Researcher: Which surface of the target, a DUF1851 domain-containing protein from Hyphomicrobiales, does this 90-residue minibinder cover?

The target sequence is MKDYQVRLASIVEDFGAPQGADGPIDVERYRGKVPDAMIEFWQQNGTGIILNGYFQFCDPDKYASIMKFVFDGDPDIEAEKTHVLGFGAFGTIFAWNEVYQNVDIDLVGGKVSCQALIDGETYNPNIAVTSSLMLLDGSTFDEYDSNAKKLFKPARSKLGKLGVGQIYGFRPIVALGGNRTLDSLTIYDALPHMAIMAQAHRLELMDNDPFPPQPVRVIGG

The starting binder is KIEIILNMINENDKNKEKLKKILKKFKLLKEYGLTFSQTKKLAKIFFSKFPFAKKVLFDDDDDDDDDDDDDEYEMVAEFYDFLSELLEMI

The two are predicted to dock like this:
């Protein structure tokens, strides 16, 4: 039995199989680029929505242009080696980099987290990716209004459920001075809206070990 | 403190199942060494599901609503120890 198969079973038990995908992902495009555990996850479960709409898995190539917008010219993280595995209801990106492993991108807040880039430590990719999958939770993909109230459930109630390839987005976007309010939210196609957010921000690499988290440098060139 | 939190969780079958799932995650994650970052994420998940447990573990006699936020590192370490003890009990 492969070292990650018990972990994959636990992952699917936790959040169930993804729903709503437009058919199977061509996993051979990603073999050797993402861990074998992720290949097996896709083969068994596909892509689509989990966690009642808080998160969705996607075909990474559909969102590759976002990685170019975020990482163009970056001295460490190469866009073409960074694969979008999925994204949250408000456009927080869950990605895998071939060198630095898990990369999280908060497009609303303009923050990038990549622990291996901060501390220089990587480990068994199958264990790393399954640990990241085991830690997917709706609470980390929610957004907050200016009064620190959660926005996902009110947004779903007002605007309806997200389909595959959709997010709730602020209008105007927060990077350009938009307000964090329920009234500012609407449903967008994820790719073009995330592209706008990625191009509007000067994203910061964050060191999350201290409290509060500290910016390290600007992402990109 | 463990007994108080466990009693409150055991009053509800839905909460018992949530705890069982989190402890299974912790056991599997711990197998290859839990990083500080992973422990922080697990703590956020746990306290999002059991907010009363955060008060029991980290509340003190002082009137300092802000003090619980000043040393997140110590809170994460105490959380790890709490789950380790809870896993040993079950």
């Amino acid at each position: 039995m492969k070292d990650y198969q018990v972990r994959l079973a636990s992952i699917v038990e936790d959040f169930g199989a993804p729903q709503g995908a437009d058919g199977p992902i061509d996993v051979e495009r990603y073999r050797g680029k993402v861990p074998d555990a992720m290949i097996e996850f896709w083969q068994q479960n596909g892509t689509g929505i989990i966690l009642n709409g808080y998160f969705q898995f996607c075909d990474p190539d559909k969102y590759a242009s976002i990685m170019k917008f975020v990482f163009d010219g970056d001295p460490d993280i190469e866009a073409e080696k960074t694969h979008v595995l999925g994204f949250g209801a408000f456009g927080t990106i869950f990605a895998w980099n071939e060198v630095y492993q898990n990369v999280d991108i908060d497009l609303v807040g303009g923050k990038v987290s990549c622990q291996a880039l901060i501390d220089g430590e990587t480990y068994n990719p199958n264990i790393a990716v399954t640990s990241s999958l085991m830690l997917l939770d709706g609470s980390t993909f929610d957004e907050y209004d200016s009064n620190a109230k959660k926005l996902f459930k009110p947004a779903r109630s007002k605007l309806g459920k997200l389909g595959v390839g959709q997010i709730y987005g602020f209008r105007p976007i927060v990077a350009l001075g938009g307000n964090r309010t329920l009234d500012s939210l609407t449903i967008y196609d994820a790719l073009p809206h995330m592209a706008i957010m990625a191009q509007a921000h000067r994203l910061e690499l964050m060191d999350n070990d201290p409290f509060p988290p500290q910016p390290v440098r600007v992402i990109g060139g | 403190k463990i007994e108080i939190i466990l009693n409150m969780i055991n009053e509800n079958d839905k909460n018992k199942e949530k705890l069982k799932k989190i402890l299974k995650k912790f056991k599997l994650l711990k197998e290859y060494g839990l990083t500080f970052s992973q422990t922080k994420k697990l703590a956020k998940i746990f306290f999002s599901k059991f907010p009363f447990a955060k008060k029991v573990l980290f509340d003190d006699d002082d009137d300092d609503d802000d003090d619980d936020d000043d040393d997140e590192y110590e809170m994460v370490a105490e959380f790890y120890d709490f789950l380790s003890e809870l896993l040993e009990m079950i």

Modeller: Mainly a hydrophobic patch around target M134 and L135, bordered by the acidic E13, D14, D104 and D137, plus a loop from N208 to F211. The binder's second and third helices make most of the contacts. All structures and binding outcomes here come from computation, not measurement.

Researcher: Take binder change L86→A, at a fifth-helix position with no lasting target contact. How does it compare with the reference, our best design so far?

Modeller: It is predicted to bind much like the reference, which remains the starting design. Alanine is also clear of the target.

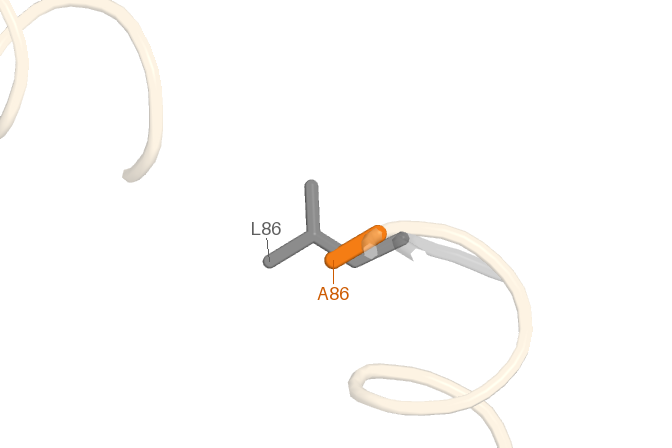
L86→A, with no target residue nearby; close-ups show old side chains in gray, new ones in orange and target residues in blue. Here and below, any dashes link polar atoms that lie close in one sampled model; the text counts only contacts that most of the models share.

Researcher: In Y32→F + F36→Y + D70→S, the old residues respectively meet target I127, rest against D209 and graze F211. Is this a stronger binder?

Modeller: No, predicted binding is about equal, so the reference stays. F32 touches target D3, R7 and I127, Y36 still meets D209, and S70 makes no lasting contact. Individual effects could be small or could cancel.

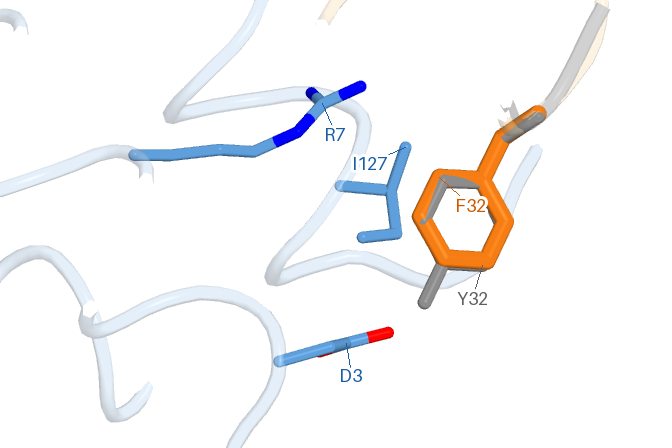
Y32→F with target D3, R7 and I127.

Researcher: K25, in the second helix, forms a salt bridge with target D14 and a hydrogen bond to the M134 backbone. Is binding preserved with K25→Q?

Modeller: No, the prediction is far weaker. Glutamine hydrogen-bonds to both partners but is neutral, so losing the charge pair is the likely cost. Elsewhere, binder Y32 gains contact with target R7, and binder D69 leaves target F211.

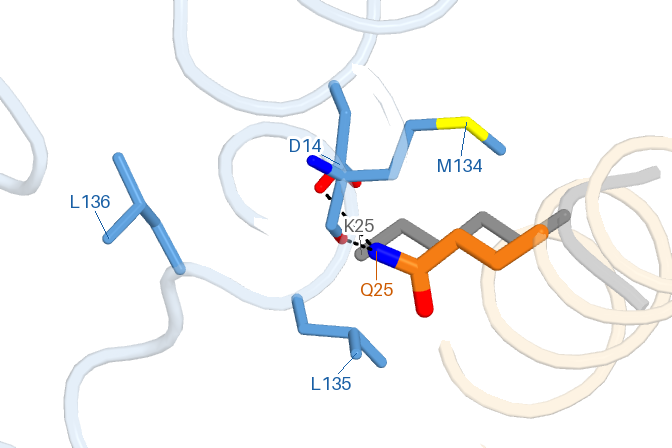
K25→Q with target D14, M134, L135 and L136.

Researcher: How does F36→Y fare alone? That third-helix phenylalanine lies against target D209.

Modeller: It is predicted to bind more tightly and becomes the reference. Tyrosine keeps the same contact, so the contacts don't explain the gain, though a hydroxyl may suit this polar loop. The earlier accompanying changes may have masked the benefit.

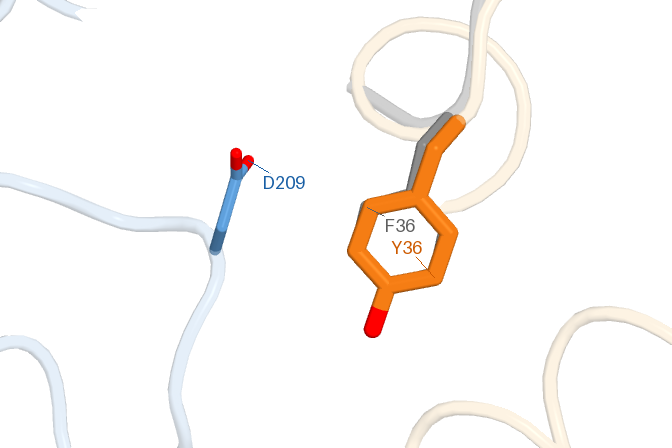
F36→Y with target D209.

Researcher: L29, in the second helix, nestles against target S131, M134 and L135. Does L29→R bind more strongly?

Modeller: No, it is predicted to be far weaker, and its placement on the target is uncertain. A long, charged side chain probably cannot settle into this largely hydrophobic spot.

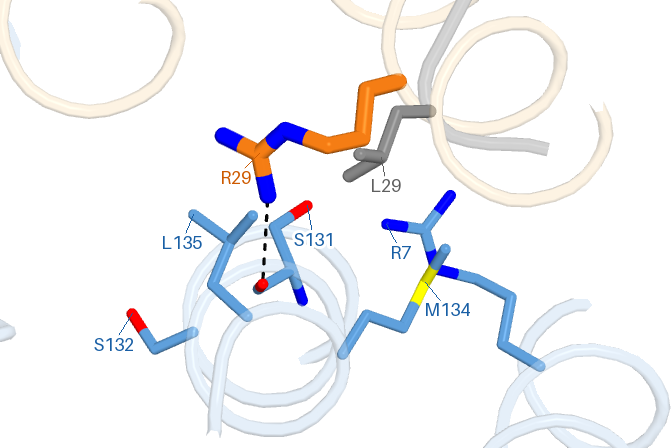
L29→R with target R7, S131, S132, M134 and L135.

Researcher: E72, in the fifth helix, touches target F211. Does binding survive E72→F?

Modeller: Yes, it is essentially preserved in the prediction, and the reference stands. Phenylalanine also meets F211, but pairing the rings brings no evident gain.

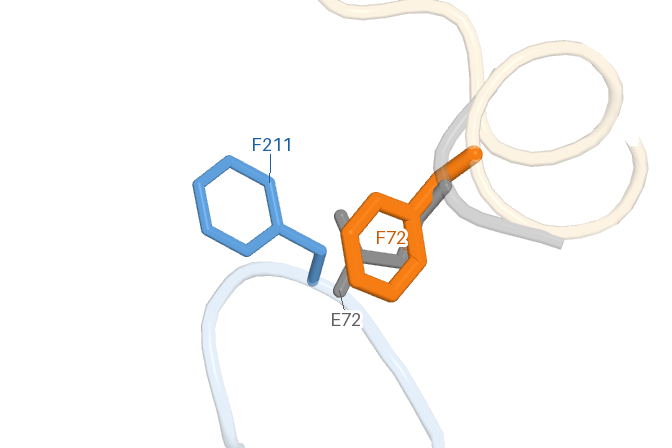
E72→F with target F211.

Researcher: Describe K25→M + E72→I + Y73→K. K25 holds target D14 and M134, E72 meets F211, and Y73 brushes D209.

Modeller: This mutant is expected to bind more weakly than the reference. M25 still touches target M134 but loses the salt bridge and hydrogen bond. I72 keeps target F211, while K73 makes no lasting contact. The missing lysine at 25 is a plausible cause, given the glutamine result, but it isn't isolated here.

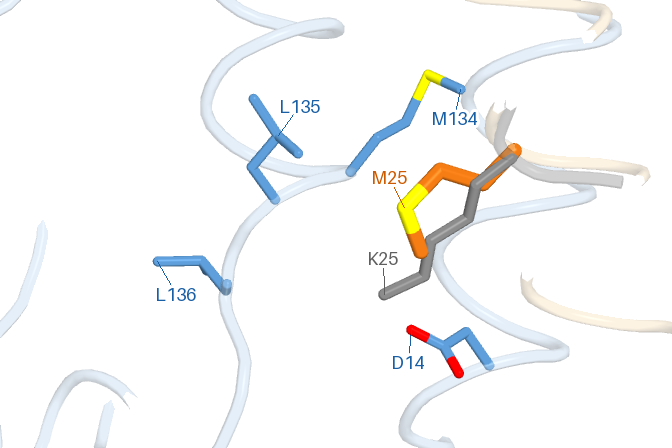
K25→M with target D14, M134, L135 and L136.

Researcher: K41, in the third helix, pairs with target D104 and leans on L135. Is K41→Y stronger?

Modeller: No, it is modelled as weaker. Tyrosine retains target L135 and adds T140, but this apparently fails to make up for the salt bridge. Lysine offers both a hydrocarbon stem for the leucine and a charge for the aspartate.

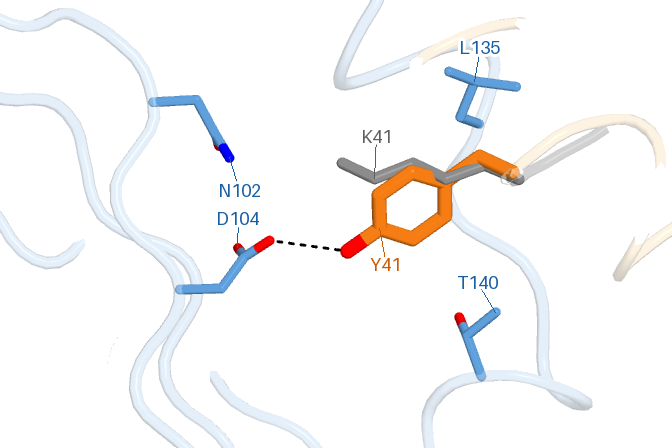
K41→Y with target N102, D104, L135 and T140.

Researcher: Is binding preserved in K24→L + D67→E + E72→A? K24 forms a salt bridge with target E13, while D67 grazes F211 and E72 rests against it.

Modeller: Yes, predicted binding is about the same, leaving the reference in place. L24 loses the bridge and just reaches target S10. E67 now lies against target F211, A72 only skims it, and binder K40 gains a hydrogen bond to the target D209 backbone. The E13 bridge looks dispensable, unless those gains compensate.

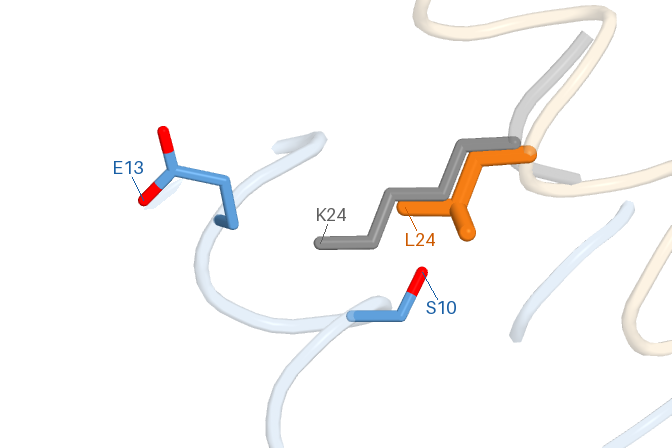
K24→L with target S10 and E13.

Researcher: How does L29→F compare, replacing the leucine against target S131, M134 and L135?

Modeller: Its predicted binding is far weaker. Phenylalanine touches the same residues, so the contacts alone don't explain the loss. Taken with arginine, it suggests that this site has little room for anything larger than leucine, even something hydrophobic.

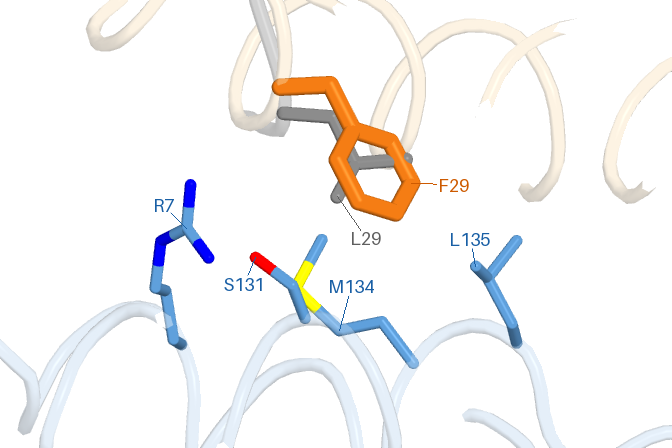
L29→F with target R7, S131, M134 and L135.

Researcher: Consider Y32→G + K40→R + S48→D. Y32 hydrogen-bonds to target D3 and touches I127, K40 hydrogen-bonds to the N208 backbone, and S48 lightly touches D137 and S139. Is it stronger?

Modeller: Yes, it is predicted to be stronger, and all three changes enter the reference. G32 only grazes target R7 and I127. R40 keeps the hydrogen bond and also lies against target N208. D48 meets target S139 and forms a salt bridge with K150, though it sits near the like-charged D137. The added contacts may outweigh the lost ring, but no single change can be credited.

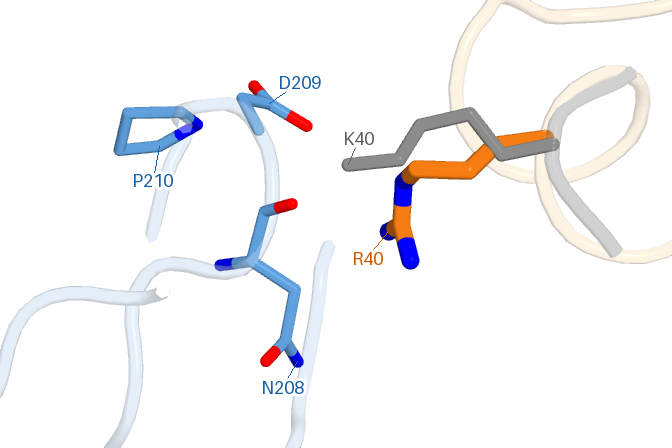
K40→R with target N208, D209 and P210.

Researcher: Does binding hold with S37→L + Q38→E + M75→I? S37 touches target Q115, Q38 hydrogen-bonds to Y123 and touches L135, and M75 has no lasting contact.

Modeller: Yes, essentially, by the prediction, so the reference stays. L37 adds target N208, E38 keeps only L135, and I75 remains clear. Binder K41 trades its bridge to target D104 for contact with T140. Binder Y36 loses a hydrogen bond the reference has to the target D209 backbone, and R40 loses its packing against target N208. The contacts don't explain why these losses are tolerated, and they caution against treating the D104 bridge as essential.

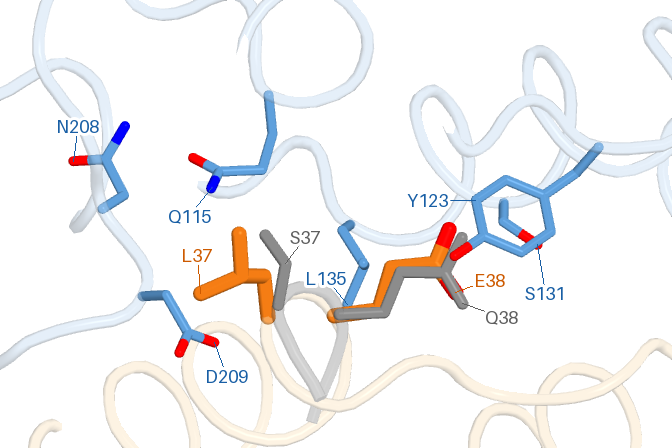
Q38→E and S37→L with target Q115, Y123, S131, L135, N208 and D209.

Researcher: Describe Y36→T + Q38→L + E72→D. Y36 packs and hydrogen-bonds with target D209, Q38 meets Y123 and L135, and E72 touches F211.

Modeller: It is computed to bind more weakly. T36 loses contact, L38 swaps target Y123 for S131 while keeping L135, and D72 retains F211. Binder K25, S37 and R40 also lose packing against target M134, Q115 and N208, respectively. Threonine may be too short to reach the loop, though the other changes could contribute.

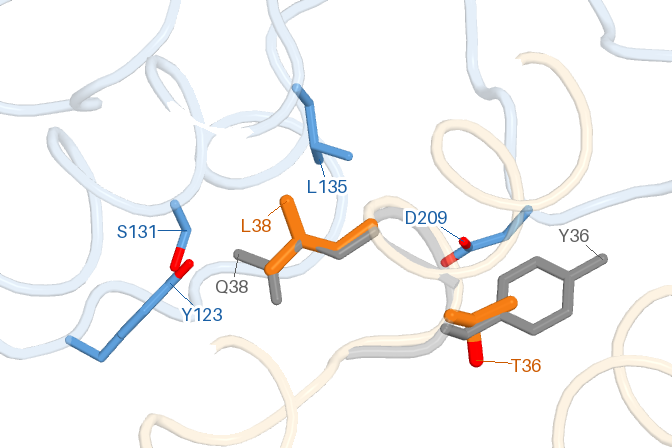
Q38→L and Y36→T with target Y123, S131, L135 and D209.

Researcher: Is Q38→E alone stronger? The third-helix glutamine hydrogen-bonds to target Y123 and touches L135.

Modeller: No, it is expected to bind about as well, and isn't adopted. Glutamate keeps the L135 contact without the hydrogen bond, suggesting that bond contributes little.

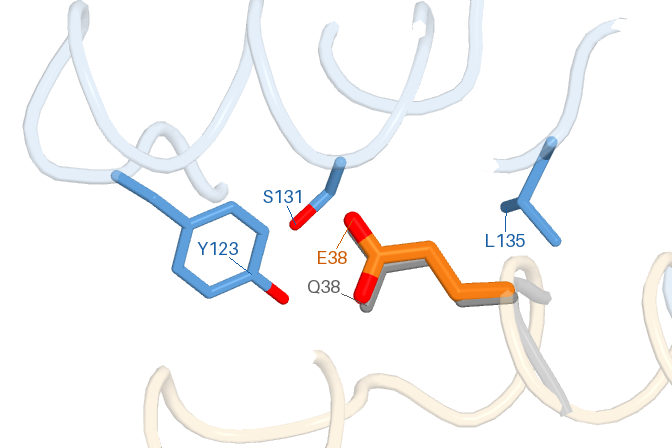
Q38→E with target Y123, S131 and L135.

Researcher: Binder D61 sits in a loop with no persistent target contact. Is binding preserved with D61→V?

Modeller: Yes, the prediction is essentially unchanged, as is the reference. Valine also stays off the interface, which probably explains why removing the charge matters little.

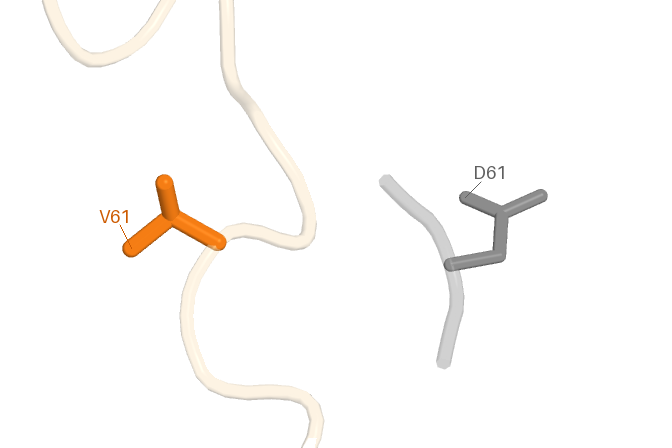
D61→V, with the old binder overlaid on the new pose and no target residue nearby.

Researcher: How does N15→K compare? That second-helix asparagine has no regular target partner.

Modeller: It is predicted to bind like the reference, which stands. Lysine finds no partner either, so positive charge probably needs an acid within reach to help.

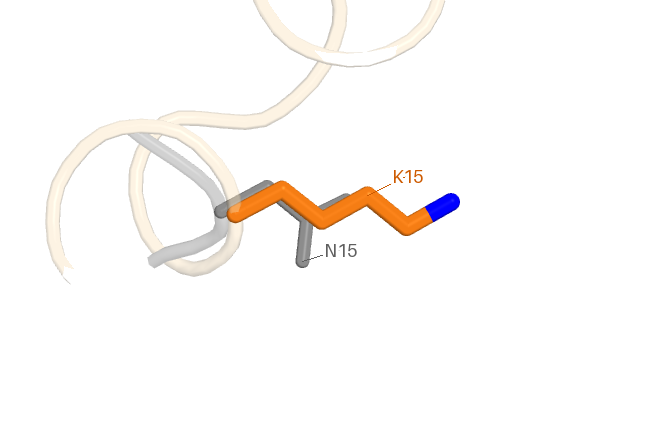
N15→K, with no target residue nearby.

Researcher: Which design is best overall?

Modeller: The one carrying Y32→G + F36→Y + K40→R + S48→D. It is predicted to bind better than the start, with a confidently modelled interface.

Its sequence is KIEIILNMINENDKNKEKLKKILKKFKLLKEGGLTYSQTRKLAKIFFDKFPFAKKVLFDDDDDDDDDDDDDEYEMVAEFYDFLSELLEMI

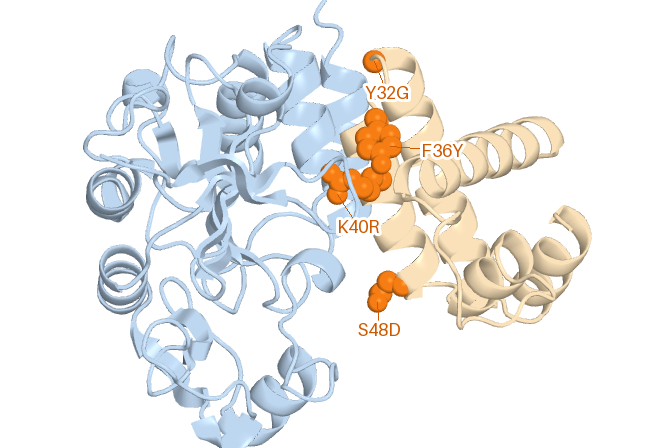
The final complex, with the target pale blue, the binder pale orange and changed side chains as orange spheres.

Researcher: What does this target want from a binder?

Modeller: The predictions favor a close hydrophobic fit over target M134 and L135, supplied by binder L28, L29, L42 and I45, although only L29 is varied here. Around it, they favor lysine at binder 25, facing target D14, and at 41, between target D104 and L135. Tyrosine is preferred to phenylalanine at binder 36, beside target D209. Binder G32, R40 and D48 are favored as a set, with R40 against target N208 and D48 paired with target K150.

Binder 72 accepts quite different side chains, 38 takes glutamine or glutamate, and changes away from the interface make little difference. The predictions argue most strongly against bulkier residues at binder 29 and removing the positive charge at 25, and also against tyrosine at 41.